# Substitutions in a nanobody against a ChsH2 OB-fold protein

The nanobody studied here covered a patch where the end of a helix and the loop after it lie beside a group of β-strands. This surface, a mixture of hydrophobic side chains, charged residues and accessible backbone, belongs to a ChsH2 C-terminal OB-fold domain-containing protein from Pseudomonadota. All structures and outcomes were computed, and none was tested in the laboratory.

Target sequence: MSQGPEAQFHEYLQEGRFMIQRSKTDGRYVFYPRMVNPHTNEDDLEWVEASGEAIVYATTTTSRRPEQGGNYNVALVDLAEGPRMMARVVDVDPDDVAIGMKLKARIGDINGKPVVLFAPKEGA

Starting nanobody: QLQLVESGGGLVQAGGSMRLSCAASGTDSSYVMGWHRQAPGKQRELVAKIFLSFTSYDDSVKGRFTISRDNTKNTVYLQMNSLKVEDTAVYYCAARYPLYTGPDYWGQGTQVTVSS

Predicted complex (target, then binder):
Amino acid sequence: MSQGPEAQFHEYLQEGRFMIQRSKTDGRYVFYPRMVNPHTNEDDLEWVEASGEAIVYATTTTSRRPEQGGNYNVALVDLAEGPRMMARVVDVDPDDVAIGMKLKARIGDINGKPVVLFAPKEGA
Amino acid sequence: QLQLVESGGGLVQAGGSMRLSCAASGTDSSYVMGWHRQAPGKQRELVAKIFLSFTSYDDSVKGRFTISRDNTKNTVYLQMNSLKVEDTAVYYCAARYPLYTGPDYWGQGTQVTVSS
């Protein structure tokens, strides 16, 4: 309640909740977490649980030495609710992540921090 | 077949300690596990949660209660120290799969009574 929206988002992730914001005024979804709705300039945002559904919009493989864990994917994904976010796609060879691939979110722990990760959706 | 079975409750004197266990068959490490309690005439309230490496506690129990899990035994524990009369309640184990809108799962509860 008294903490900022980024801190609140991370608290939700630690509880296993992927929460995004939605305008009470026009129903538009917003990501990254913020205090003021960028479309209305009002304090009209509420937290709602995201479906976790997304589709790859853009993708790249980030090079990293094998001793540091090897290559990994970084993508822009379009959430079913509308917002686009940067995210890592996992459970697939980074070079096999393709535009239009259907994804499902999960929450992981990377270096002690909760992170939203996306994996290929089964059967899609 | 997800089943949650609590054990370890009973009568304890104020200032004492007790450990609750929740056998959580059918779960895995990806579940959000928690303990809730319901005192007579009150609403059920969250006591502690554990998800991956992350734990959280109600302010009334911070520093006195510790939640932990043993994934090899599919068991969640609540270590309760410095017990107070106001900790008297039925304690319930709960499980939720994250990012899914399905039901929460609950055990039948175990009674903890703290006497002065």
């Amino acid at each position: 309640m008294s903490q900022g929206p980024e801190a609140q988002f991370h608290e939700y992730l630690q509880e296993g909740r992927f929460m995004i914001q939605r305008s009470k005024t026009d129903g538009r979804y917003v990501f990254y977490p913020r205090m003021v709705n960028p479309h209305t300039n009002e304090d009209d945002l509420e937290w709602v649980e995201a479906s976790g559904e997304a589709i790859v919009y853009a993708t790249t493989t980030t090079s990293r030495r094998p001793e540091q864990g090897g290559n990994y994917n970084v993508a822009l994904v379009d959430l079913a609710e509308g917002p686009r976010m940067m995210a890592r796609v996992v459970d697939v060879d980074p070079d096999d992540v393709a535009i239009g691939m259907k994804l499902k979110a999960r929450i992981g722990d990377i270096n002690g921090k909760p992170v939203v990760l996306f994996a290929p959706k089964e059967g899609a | 077949q997800l089943q949650l079975v609590e054990s370890g409750g009973g009568l304890v004197q104020a200032g004492g300690s007790m450990r609750l266990s929740c056998a959580a068959s059918g779960t895995d490490s990806s579940y959000v596990m928690g303990w809730h309690r319901q005192a007579p005439g009150k609403q059920r309230e969250l006591v502690a949660k554990i998800f991956l490496s992350f734990t959280s506690y109600d302010d009334s129990v911070k520093g006195r209660f510790t939640i932990s899990r043993d994934n090899t035994k599919n068991t969640v524990y609540l270590q309760m120290n410095s017990l107070k009369v106001e900790d008297t309640a039925v304690y319930y184990c709960a499980a939720r799969y994250p990012l899914y809108t399905g039901p929460d799962y609950w055990g039948q509860g175990t009674q903890v009574t703290v006497s002065s």

Residues are numbered sequentially along each chain, not by an antibody scheme. The starting binder met the target through CDR2 (F51, L52, S53 and F54) and CDR3 (R96, P98 and L99). Each trial made substitutions in the best design so far and was compared with it.

## Trial 1: F54Y

Binder F54, in CDR2, lay against target Q14, D109, G112, K113 and P114. With tyrosine there, computed binding went down sharply. No reliable pose emerged, suggesting that the site had no room or hydrogen-bond partner for the added hydroxyl.

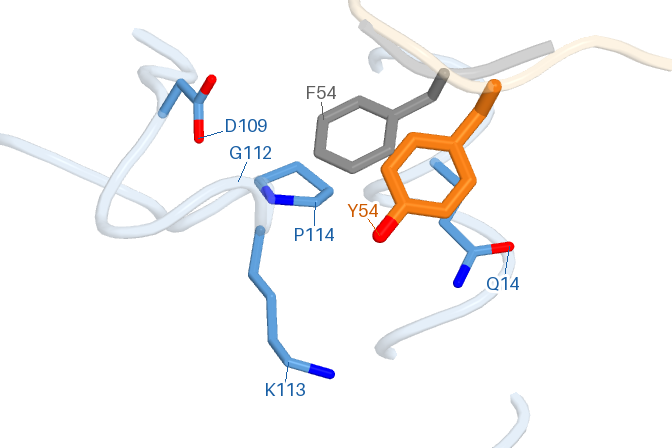
F54Y is shown with the old side chain in gray, the new one in orange, and target Q14, D109, G112, K113 and P114 in blue. In every panel, a dashed line is a polar contact in that particular model; the discussion ignores those that don't recur across predictions.

## Trial 2: L52Y+P98D+L99M

Before these substitutions, binder L52 touched target G108, P98 touched target G16, and L99 rested on target F18, A105, R106 and I107. The variant scored far below the starting design. Its placement was uncertain, and no single substitution could be blamed.

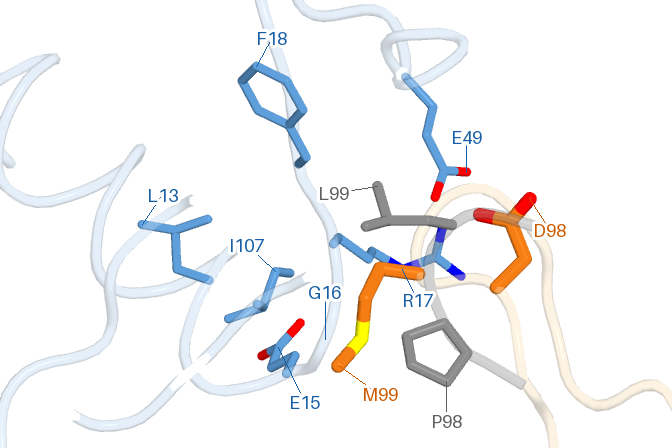
L99M and P98D are overlaid on the earlier pose, with target L13, E15, G16, R17, F18, E49 and I107.

## Trial 3: S53M+F54R+L99Q

Methionine replaced binder S53, which hydrogen-bonded to target D109, while polar residues replaced F54, beside target P114, and L99, beside target F18. This design underperformed badly in silico and had no dependable pose. Losing a hydrogen bond and hydrophobic packing together was probably too costly.

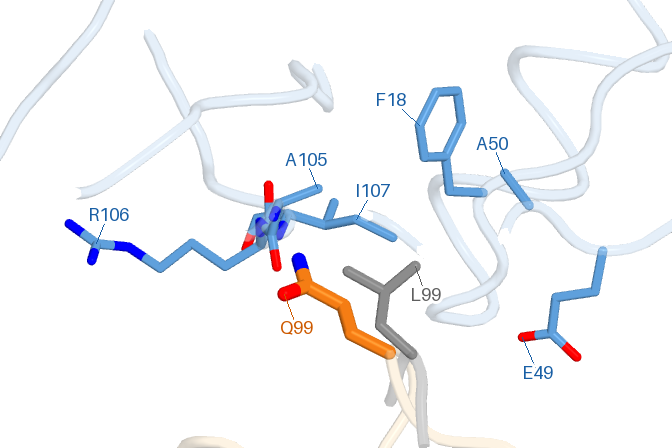
L99Q is overlaid on the earlier pose, with target F18, E49, A50, A105, R106 and I107.

## Trial 4: P98Q

Binder P98, the CDR3 residue resting on target G16, became glutamine. Computed binding went up greatly, and P98Q was carried forward. Q98 lay along target R106 and I107 and hydrogen-bonded to the I107 backbone. Binder L52 also gained contact with target D109, while L99 lost target R106. The gain plausibly came from an amide able to reach the strand and pair with its backbone.

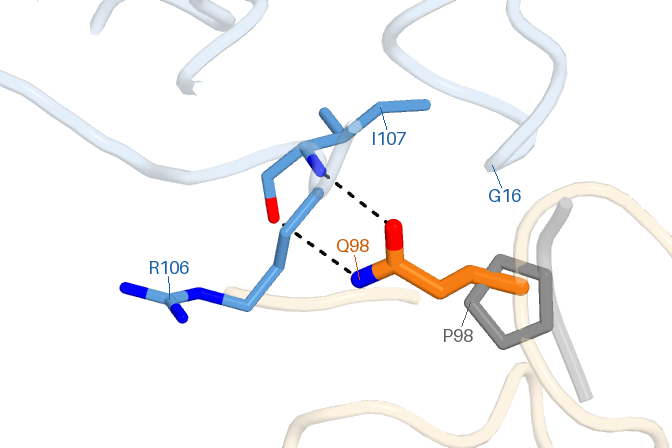
P98Q is shown with target G16, R106 and I107.

## Trial 5: Q98L

Leucine replaced binder Q98, which touched target R106 and bonded to the target I107 backbone. The result scored far below the P98Q design and could not be placed reliably. Leucine is similar in size but has no amide, which pointed to the hydrogen bond as important.

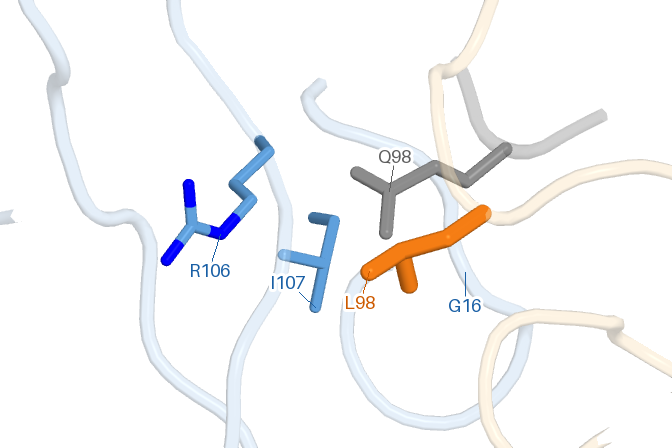
Q98L is shown with target G16, R106 and I107.

## Trial 6: F54I

The ring of binder F54, spanning target Q14, D109, G112, K113 and P114, gave way to isoleucine. Computed binding went down steeply. I54 retained only target Q14 and P114, although binder L52 picked up target P114 and L99 picked up target R17. A shorter, branched side chain apparently could not cover the same surface as a flat ring.

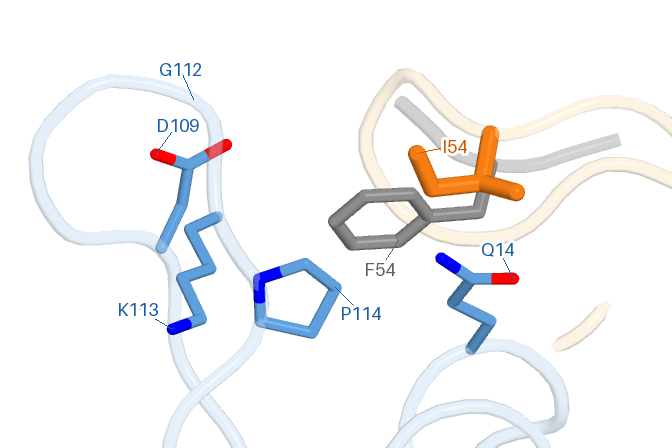
F54I is shown with target Q14, D109, G112, K113 and P114.

## Trial 7: Q98A

Binder Q98 was trimmed to alanine, removing the side chain that reached target R106 and I107. The variant scored below the best design so far. A98 sat on target G16, as proline had. Binder L99 regained target R106, and binder Y100 contacted target K104 and hydrogen-bonded to the target S51 backbone. These adjustments may explain why alanine cost less than leucine.

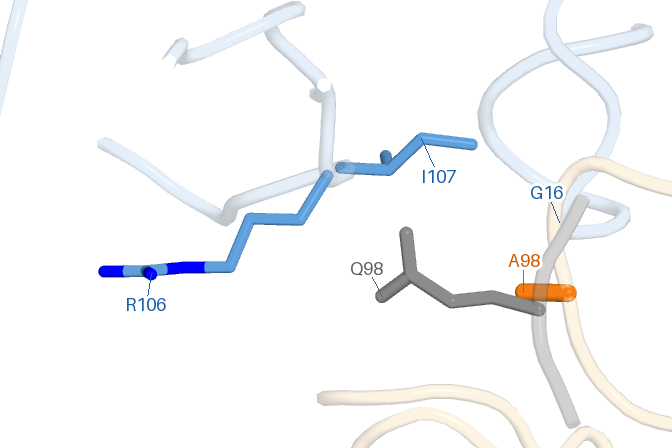
Q98A is shown with target G16, R106 and I107.

## Trial 8: F51I

Binder F51, in CDR2, bridged target G16 and I107. The isoleucine variant underperformed by a wide margin in silico. I51 touched only target G16, and binder L52 and S53 both lost target D109, although the backbone of binder T55 gained a hydrogen bond to target Q14. The ring seemed to help hold CDR2 against the strand.

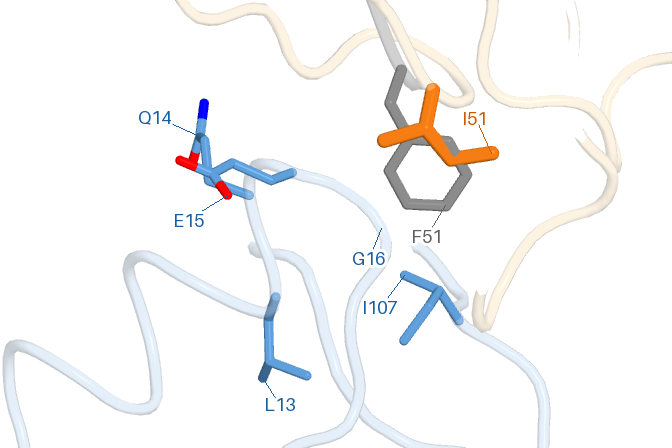
F51I is shown with target L13, Q14, E15, G16 and I107.

## Trial 9: L99F

Binder L99 nestled against target F18, A105 and I107, and its backbone hydrogen-bonded to that of target G16. With phenylalanine, the design scored far below the best so far. Yet F99 kept those interactions and added target R17, G52 and R106, while binder Y100 touched and hydrogen-bonded to target K104. The contacts did not explain the loss, though crowding was possible.

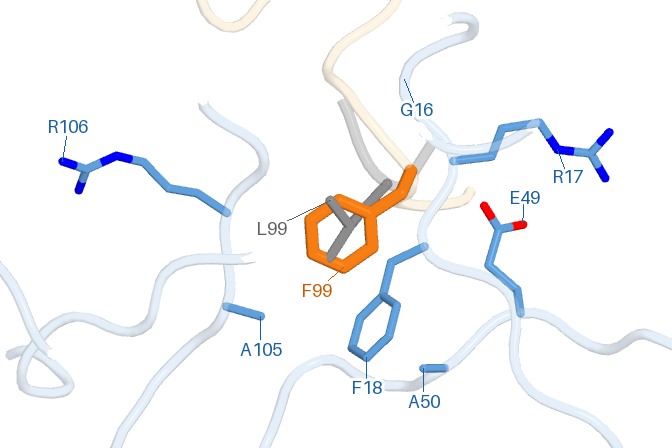
L99F is shown with target G16, R17, F18, E49, A50, A105 and R106.

## Trial 10: L99W

Tryptophan took the place of binder L99 beside target F18, A105 and I107. Computed binding went down heavily, and no convincing pose remained. The indole was probably too large for a site that suited leucine.

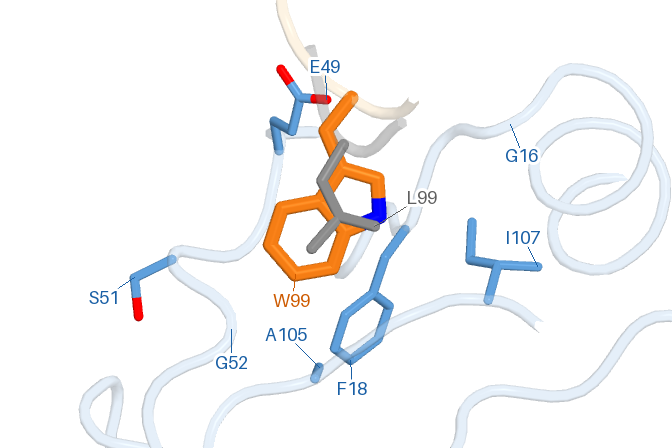
L99W is shown with target G16, F18, E49, S51, G52, A105 and I107.

## Trial 11: Q98Y

Binder Q98, in contact with target R106 and I107, became tyrosine. The variant underperformed severely in silico, leaving its position on the target unresolved. Tyrosine can form hydrogen bonds, but its rigid ring presumably could not put the hydroxyl where the amide had been.

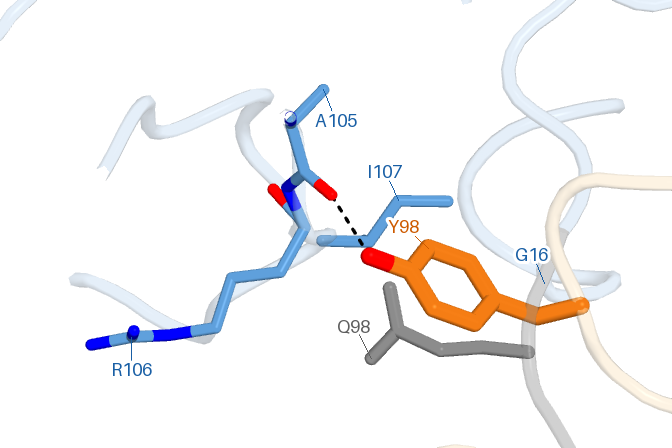
Q98Y is shown with target G16, A105, R106 and I107.

## Trial 12: F51T

Threonine replaced the ring of binder F51 over target G16 and I107. This design scored far below the best so far and lacked a trustworthy pose. As with isoleucine, a small branched residue likely failed to span the loop and the strand.

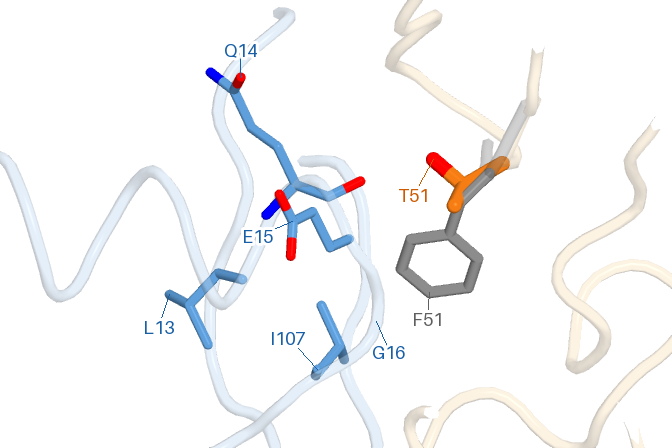
F51T is overlaid on the earlier pose, with target L13, Q14, E15, G16 and I107.

## Trial 13: F51D+Q98F+L99I

Binder F51, Q98 and L99 all converged on target I107. When they became aspartate, phenylalanine and isoleucine, computed binding went down drastically. The complex was poorly defined. A charge at a hydrophobic contact, the missing amide and altered branching could each have contributed.

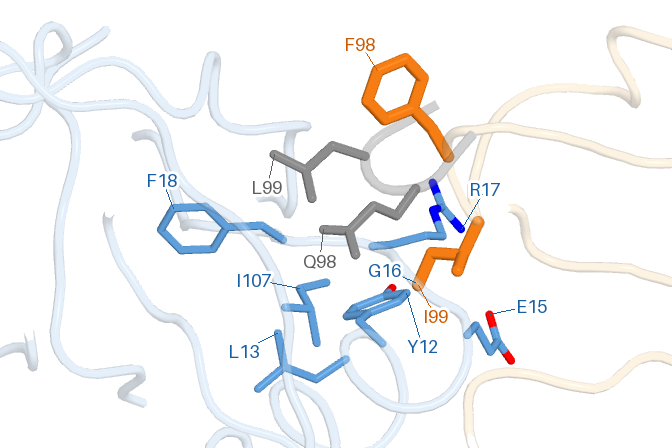
Q98F and L99I are overlaid on the earlier pose, with target Y12, L13, E15, G16, R17, F18 and I107.

## Trial 14: K49Y+F54S+L99K

This trial changed binder K49, a CDR2 residue in a salt bridge with target E15, along with binder F54 and L99, which covered the patches around target P114 and F18. The combination scored far below the best design so far, with no credible pose. Polar residues at both patches were a likely cause, though the effects could not be separated.

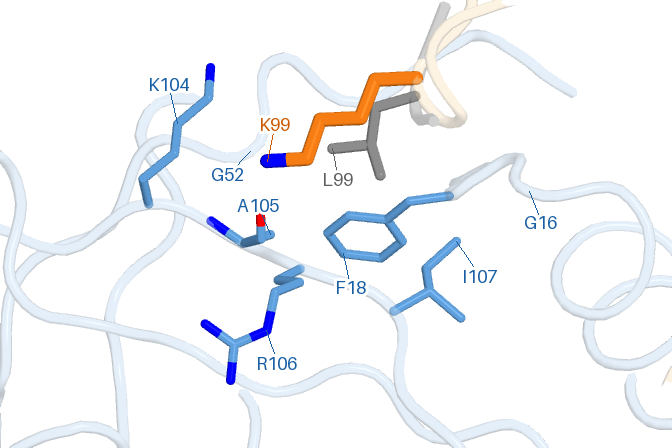
L99K is overlaid on the earlier pose, with target G16, F18, G52, K104, A105, R106 and I107.

## Trial 15: Y100E

Binder Y100, in CDR3, leaned on target R17 and was changed to glutamate. The variant outperformed the P98Q design in silico, so Y100E was also carried forward. E100 made no persistent target contact. Longer-range attraction to target R17 was conceivable, but the contacts did not account for the gain.

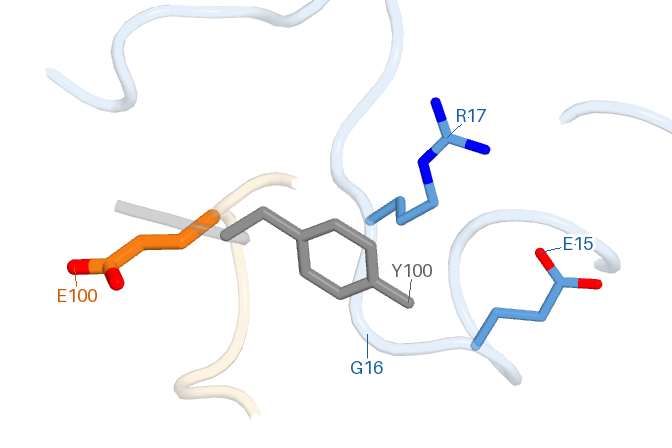
Y100E is shown with target E15, G16 and R17.

## Trial 16: K49A

In the P98Q+Y100E design, binder K49 only grazed target E15. On its replacement by alanine, computed binding went down sharply, and the pose became unreliable. So faint a contact did not explain the drop, and the lysine may have contributed through its charge or by supporting the loops.

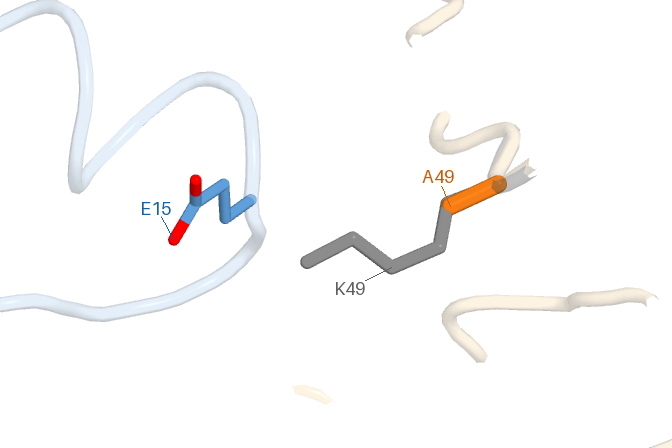
K49A is overlaid on the earlier pose, with target E15.

## Trial 17: K49A+Y97R+D104Q

Binder K49, marginally in contact with target E15, was changed together with CDR3 residues Y97 and D104, neither of which touched the target consistently. The variant scored above the best design so far, and all three substitutions were kept. None of the new residues made a lasting target contact, and binder L52 lost a contact with target I107. Since K49A alone was harmful, Y97R, D104Q or both apparently offset it, perhaps by restoring positive charge or reshaping CDR3.

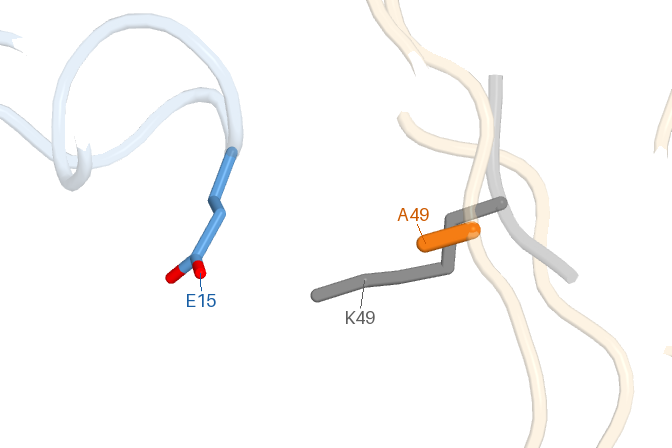
K49A is shown with target E15.

## The resulting design: K49A+Y97R+P98Q+Y100E+D104Q

The design from trial 17 was the best overall. It scored far above the starting nanobody, and its interface was predicted with confidence.

Final sequence: QLQLVESGGGLVQAGGSMRLSCAASGTDSSYVMGWHRQAPGKQRELVAAIFLSFTSYDDSVKGRFTISRDNTKNTVYLQMNSLKVEDTAVYYCAARRQLETGPQYWGQGTQVTVSS

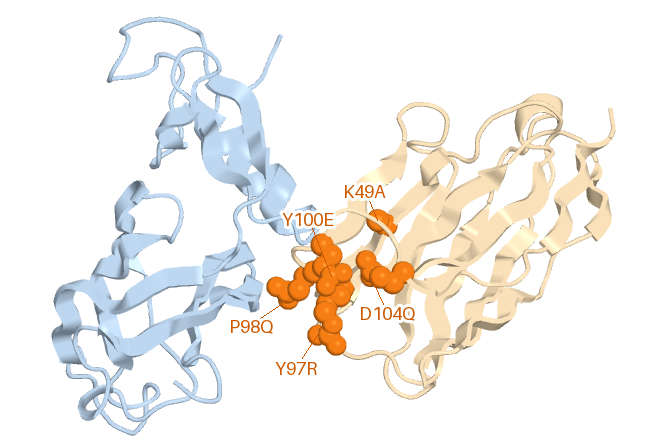
The whole final complex is shown with the target in pale blue, the binder in pale orange and the side chains that differ from the start as orange spheres.

In CDR2, the predictions favored phenylalanine at binder position 51, over target E15, G16 and I107, and at position 54, against target Q14, D109 and G112 to P114. Between them, binder L52 covered target G108 and D109, and S53 hydrogen-bonded to target D109.

In CDR3, the favored interface engaged the target's backbone, with hydrogen bonds from binder R96 to target E15, Q98 to target I107, and the L99 backbone to target G16. Glutamine was the best residue tried at position 98, and leucine best suited the patch of target F18, A105 and I107 at position 99. Outside the direct contacts, the predictions favored glutamate at binder position 100 and accepted alanine at 49 only alongside Y97R+D104Q.

The predictions disfavored smaller branched residues at binder positions 51 and 54, a hydroxyl on the ring at 54, loss of the amide at 98 and aromatic bulk at 99. Every combination that changed several of the central contact positions at once also lowered computed binding greatly.